# Fitting a Minibinder to a STAS/SEC14 Domain Protein

The starting design is a 72-residue minibinder that rests two helices and their connecting loop against a STAS/SEC14 domain-containing protein from *Chryseolinea soli*. Every structure and outcome here is a computational prediction, with nothing measured in a laboratory.

Target sequence: MQLFFETDYIIISYDKANQVLVGKWKIAPTSAEFREGMNSLIAAMEHFKTGKILTDTTYLGTIHPNDQRWSATEWKQRATKVGYSKIAIIIPADVFTQMAVEDTINQLESPLLFAYFNNTEDAIDWIK

Starting binder: SKERIERFYKLFQEFLQKFSFIFIFFYPDEDDEDFKEFIRVLLKNFLKKNGVSDDEIPFGQDLFFEYLKEQQ

Folding the sequences together gives this model.
């Protein structure tokens, strides 16, 4: 694991063996901190030339709808230009269970370029 | 009817609160069909667990995406 960027609210590292960026949200960020962290993920993708992201959102909390829309539109478009291809998202274990994520995915006919997990080991196994 | 729609709107608010983590990198709109299909299945399961009959599910799914457009 090679450290790329760390603040009070996010740590971004590169797993060279699996060619995966690993972002971990350390605390619930402000709107500005959320967007800075997301933009730093783009910088890391460009730097390491990988489109695979594992992000641990266990402590991320609730994100404002404007920031969700920004991440789904502007951020996604910019990330795609630098090679974004696949994301594994770690969420709190109780949320993972309540969402029935595994059952939902099993009902889909097409493979997704995103997936939700309740632990890092399963997320790495899926994205690598 | 207005009462039918208001019942669904309350369920949508509960759904969005409970599953807020899903929308970090994705917003359900017409440009991301894979995400939209994932949301349709997840919403279906949520609505069924909350007592919505199978014949009401397609209406609720379509209404949800219109509801999200209005929340801008």
């Amino acid at each position: 694991m090679q450290l790329f960027f760390e603040t009070d609210y996010i740590i971004i590292s590169y797993d060279k063996a699996n060619q995966v960026l690993v972002g971990k949200w350390k605390i619930a960020p402000t709107s500005a901190e959320f967007r800075e962290g997301m933009n730093s993920l783009i910088a890391a993708m460009e730097h390491f030339k990988t489109g695979k992201i594992l992000t641990d959102t266990t402590y991320l909390g609730t994100i404002h709808p404007n920031d969700q829309r920004w991440s789904a539109t502007e951020w996604k478009q910019r990330a795609t230009k630098v090679g974004y291809s696949k994301i594994a998202i770690i969420i709190p274990a109780d949320v993972f269970t309540q969402m029935a994520v595994e059952d939902t995915i099993n009902q889909l006919e097409s493979p997704l370029l995103f997936a939700y997990f309740n632990n890092t080991e399963d997320a790495i196994d899926w994205i690598k | 009817s207005k009462e039918r729609i208001e019942r669904f709107y309350k369920l949508f608010q509960e759904f969005l609160q409970k599953f807020s983590f899903i929308f970090i990198f994705f917003y359900p709109d017409e440009d991301d069909e894979d995400f939209k299909e994932f949301i349709r299945v997840l919403l279906k399961n949520f609505l069924k667990k909350n007592g919505v009959s199978d014949d009401e599910i397609p209406f609720g799914q379509d209404l949800f995406f219109e509801y999200l457009k209005e929340q801008q």

The binder's first helix sets Phe21, Ile22, Ile24 and Phe25 against largely hydrophobic target residues, while its backbone hydrogen-bonds to the target's Gln68, Ser71 and Tyr116. The second helix lies along the target's Met99, Thr104, Leu108 and Phe114.

Each variant alters the best design so far, and its replacements carry forward only if it improves on that design.

## 1. F19L and F35L

What happens when a phenylalanine in each helix becomes leucine?

Result: The pair is predicted to be tolerated. Leu19 keeps target Met99 but leaves Gln98, and Leu35 loses target Phe114. The binder's Phe15 and Lys18 now reach Met99, perhaps compensating.

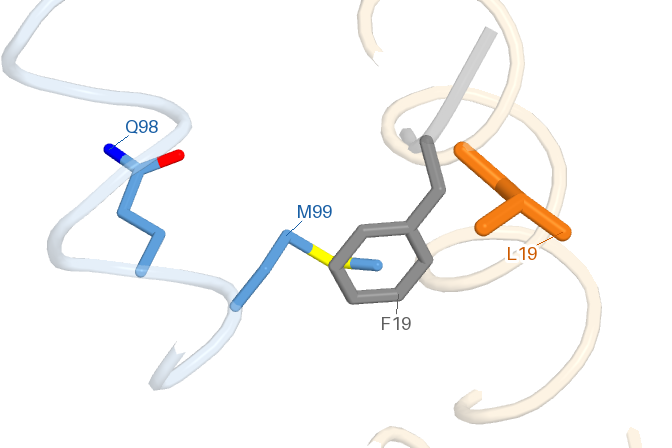
F19L beside target Gln98 and Met99, with the old side chain gray, the new one orange and target residues blue. These views use one predicted model apiece and draw its polar contacts as dashes; the description keeps to bonds found in a majority of the models.

## 2. F19W and I22L

How does the first helix respond to a larger ring and a differently branched side chain?

Result: No real change is expected. Trp19 adds target Val95 to its neighbors. Leu22 loses target Met99 but retains its packing and backbone hydrogen bond with Tyr116.

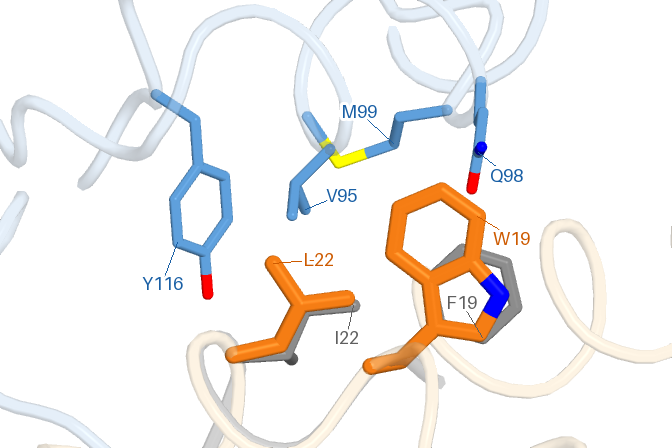
F19W and I22L with target Val95, Gln98, Met99 and Tyr116.

## 3. F21V and F23W

What if one first-helix side chain shrinks while another grows?

Result: These replacements are predicted to be tolerated. Val21 still meets target Ile91, though no longer Pro92 or Val95. Trp23 lies against target Gln68 as phenylalanine did.

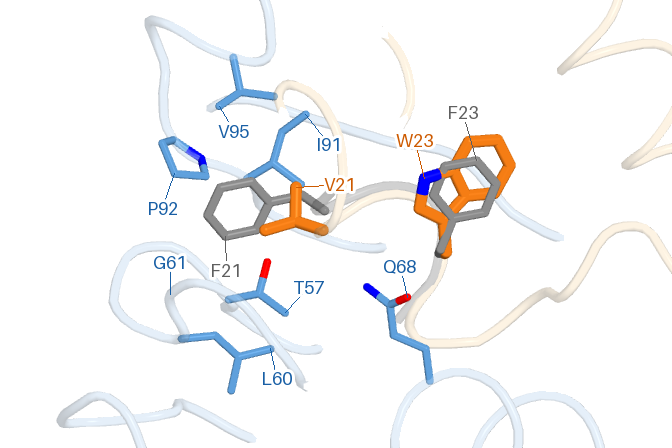
F21V and F23W near target Gln68, Ile91, Pro92 and Val95.

## 4. F19P

What does proline do at this first-helix position?

Result: It is predicted to be tolerated. Pro19 gives up target Gln98 and Met99, but binder Lys18 and Phe15 engage them. The original ring appears dispensable in this setting.

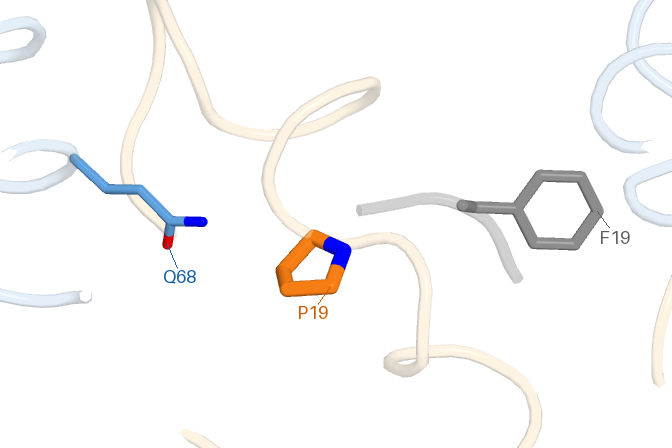
F19P with target Gln68, the old binder overlaid on the new pose.

## 5. F23T and F26L

Suppose threonine enters the first helix and leucine the loop: what follows?

Result: The variant is expected to neither help nor hurt. Polar Thr23 trades packing for a hydrogen bond with target Gln68. Leu26 keeps target Phe114 and loses Ile87.

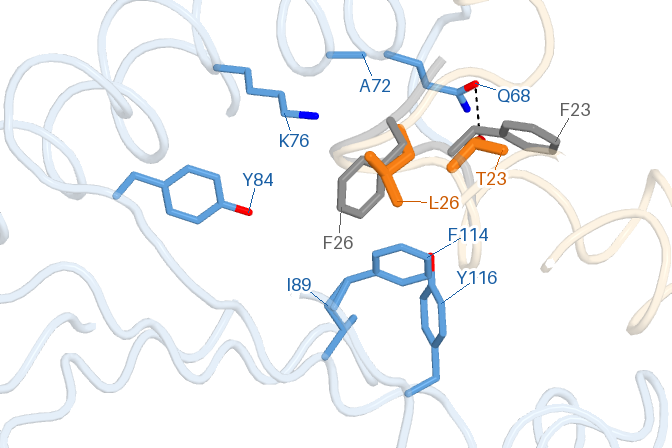
F23T and F26L among target residues including Gln68 and Phe114.

## 6. F19Y and F26Y

What comes of adding a hydroxyl to each of these helix and loop rings?

Result: The pair is predicted to be damaging. The binder can no longer be placed reliably. Burying a hydroxyl near target Met99 or Phe114, where the old rings lay, might be costly, but neither replacement is isolated.

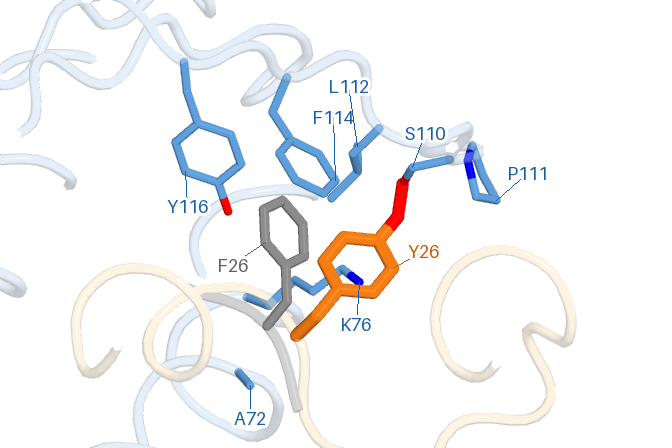
F26Y with target Leu112, Phe114 and Tyr116.

## 7. F21S and I22F

Does it matter if the aromatic ring moves one position along the first helix?

Result: The move is predicted to be tolerated. Ser21 only grazes target Thr57 and Ile91, while Phe22 reaches Ile91 and Val101 and keeps Tyr116. The new ring may cover for the old.

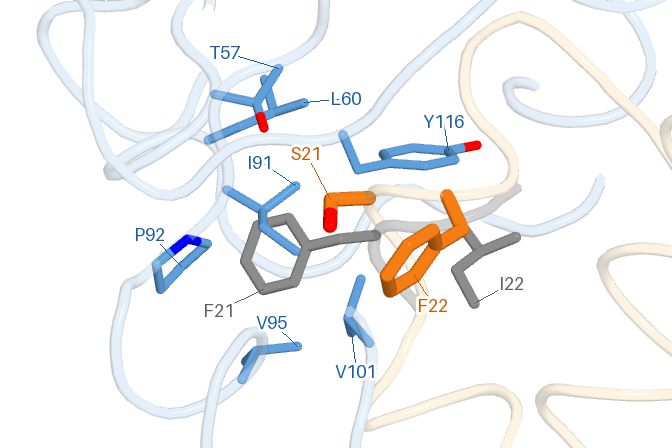
F21S and I22F near target Thr57, Ile91, Val101 and Tyr116.

## 8. F35L

How does this second-helix replacement fare alone?

Result: It is expected to hurt. Phe35 rested on target Phe114, and with leucine the binder's placement becomes uncertain. The same replacement was tolerated alongside F19L, a difference the contacts do not explain.

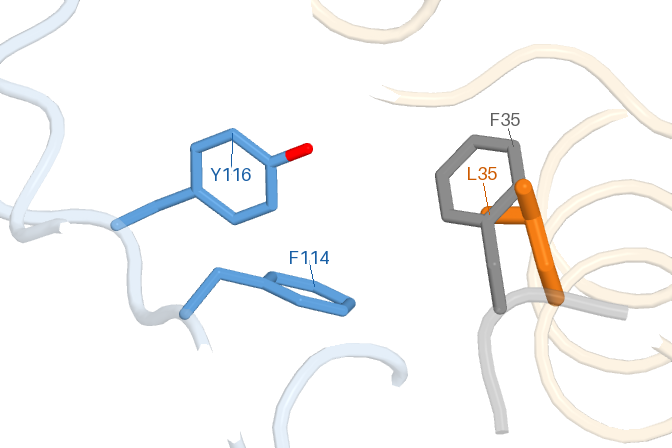
F35L beside target Phe114 and Tyr116.

## 9. I24V and F26V

What do smaller valines do in the first helix and loop?

Result: They are predicted to be tolerated, so the starting design remains the best so far. The binder shifts, with Val24 exchanging target Thr57 and Leu60 for Met38 and Ile63 while keeping Phe34 and its backbone bond to Ser71. Val26 retains target Phe114.

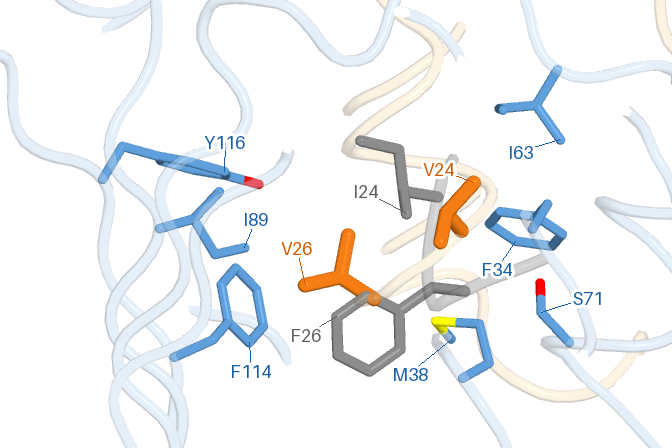
I24V and F26V with target Phe34, Met38, Ile63, Ser71 and Phe114.

## 10. K18F and N45V

What if a polar residue in each helix turns hydrophobic?

Result: This is predicted to be advantageous, and both replacements carry forward. Phe18 brushes target Thr97, where lysine lay against Gln98. Val45 meets target Phe96, whereas asparagine skimmed Thr104 and Gln107. The binder repositions, gaining contacts with target Thr62 and a backbone bond to Gln68, while binder Ile22 loses its backbone bond to target Tyr116. The benefit may come from this overall rearrangement.

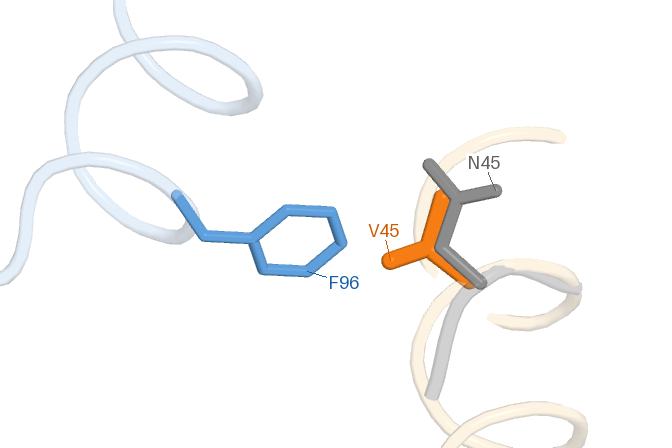
N45V with target Phe96, the old binder overlaid on the new pose.

## 11. F18E and I24F

How does the first helix take a negative charge at one site and a ring at another?

Result: The combination is predicted to be severely damaging, leaving no dependable placement. Ile24 sat among target Phe34, Ile63 and Gln68, with backbone bonds to Ser71 and Ala72. A ring might crowd that site, although Glu18 could also be responsible.

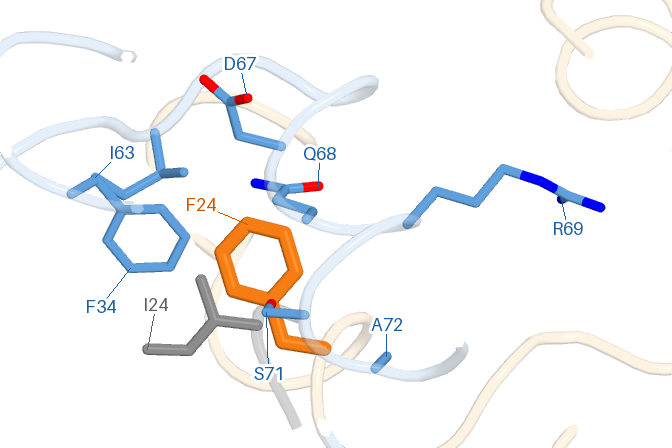
I24F overlaid on the earlier design's pose, near target Phe34, Ile63, Ser71 and Ala72.

## 12. L16M

What changes when a first-helix leucine becomes flexible, unbranched methionine?

Result: The replacement is expected to help and is kept. Met16 preserves the backbone bond to target Gln68 but loses leucine's contact with Pro65. These contacts do not account for the gain.

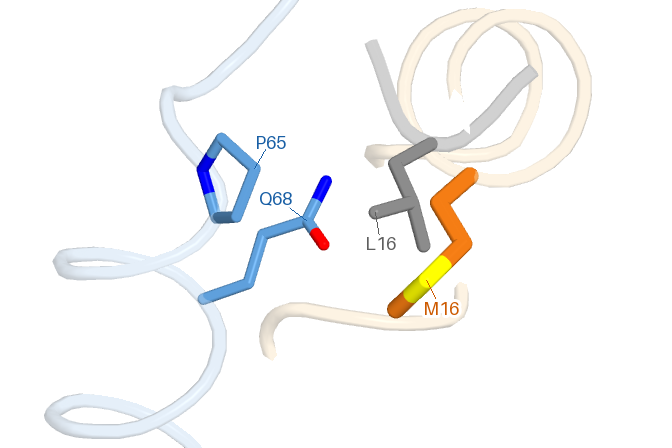
L16M beside target Pro65 and Gln68.

## 13. F18G and E37K

What follows from removing a first-helix side chain and reversing a second-helix charge?

Result: Together they are expected to hurt. In the best design so far, Phe18 touches target Phe96 and Glu37 touches target Leu108. Neither successor holds a lasting contact, and glycine may also loosen the helix.

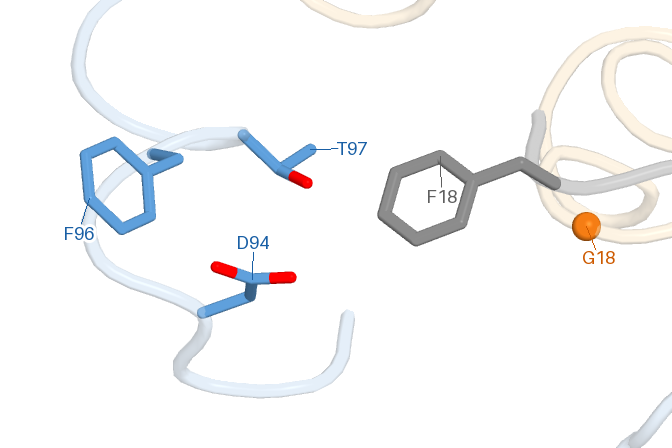
F18G near target Asp94, Phe96 and Thr97.

## 14. F18T and Y27E

How do threonine and glutamate compare with these helix and loop aromatics?

Result: The variant is predicted to be strongly damaging. Thr18 meets target Gln98 instead of Phe96, and Glu27 meets target Thr73, where tyrosine grazed Arg69 and Ala72. New bonds form to target Lys76 and Tyr116, but binder Met16 and Ser20 lose theirs to target Gln68, which may matter more.

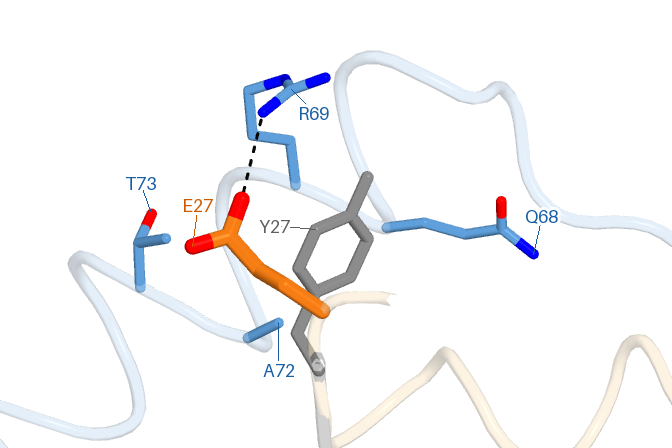
Y27E with target Gln68, Arg69, Ala72 and Thr73.

## 15. F38K and I39L

What happens when neighboring second-helix residues become lysine and leucine?

Result: The pair is predicted to be advantageous and carries forward. Lys38 keeps target Thr104 and Leu108, adds Gln107, and leaves Leu112 and Phe114. Position 39 has no persistent target contact before or after. Binder Phe26 gains target Leu108 and Leu112, and binder Ile22 gains target Ile105, suggesting that removing the ring lets others settle in.

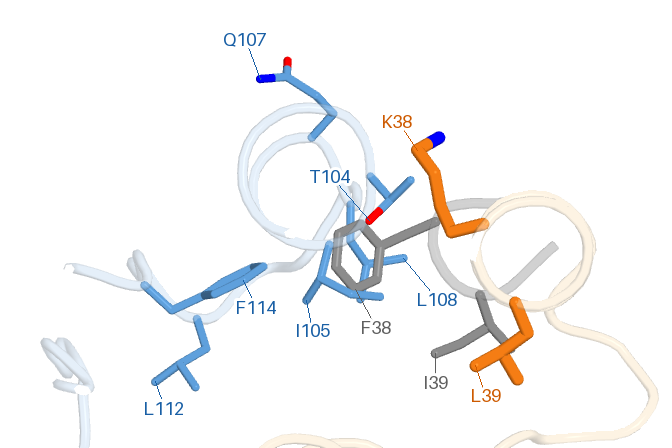
F38K and I39L with target Thr104, Ile105, Gln107, Leu108, Leu112 and Phe114.

## 16. F23H and K49E

What about histidine in the first helix and a charge reversal in the second?

Result: This variant is expected to hurt greatly. Phe23 lay against target Gln68, and Lys49 against target Gln98 and Met99. No trustworthy arrangement emerges afterward, so contacts cannot assign the loss to either replacement.

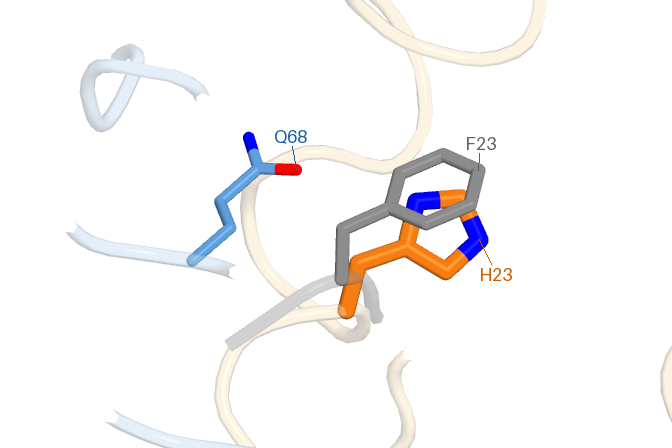
F23H beside target Gln68.

## What this target wants from a binder

The best design overall is variant 15, carrying L16M, K18F, F38K, I39L and N45V. It is predicted to be far better than the start, with a confidently modelled interface.

Final binder: SKERIERFYKLFQEFMQFFSFIFIFFYPDEDDEDFKEKLRVLLKVFLKKNGVSDDEIPFGQDLFFEYLKEQQ

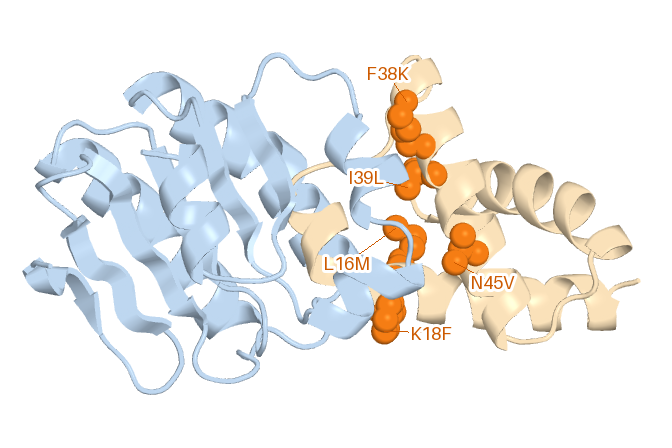
The whole final complex, with the target pale blue, the binder pale orange and side chains that differ from the start as orange spheres.

The predictions favor a hydrophobic stretch in the binder's first helix. Phe21 and Ile22 meet target Tyr116, Ile24 fits against target Phe34 and Ile63, and Phe25 covers target Thr55, Ile87 and Ile89. Hydrogen bonds to target Gln68, Ser71, Ala72, Lys76 and Tyr116, mostly from the binder's backbone, accompany this packing.

Around that core, they favor methionine at binder position 16 and nonpolar side chains at 18 and 45, which join Phe19, Leu42 and Phe46 around target Met99. Binder Phe26, Phe35 and Lys38 gather at target Leu108, so a long charged side chain can also contribute packing. In the starting design, positions 19, 21, 22, 23 and 26 accept varied sizes.

The predictions argue against F35L alone in the starting design, paired tyrosines at 19 and 26, and F23H with K49E. They also disfavor exchanging binder Phe18 for glutamate, glycine or threonine, although the accompanying I24F, E37K and Y27E could each explain those losses.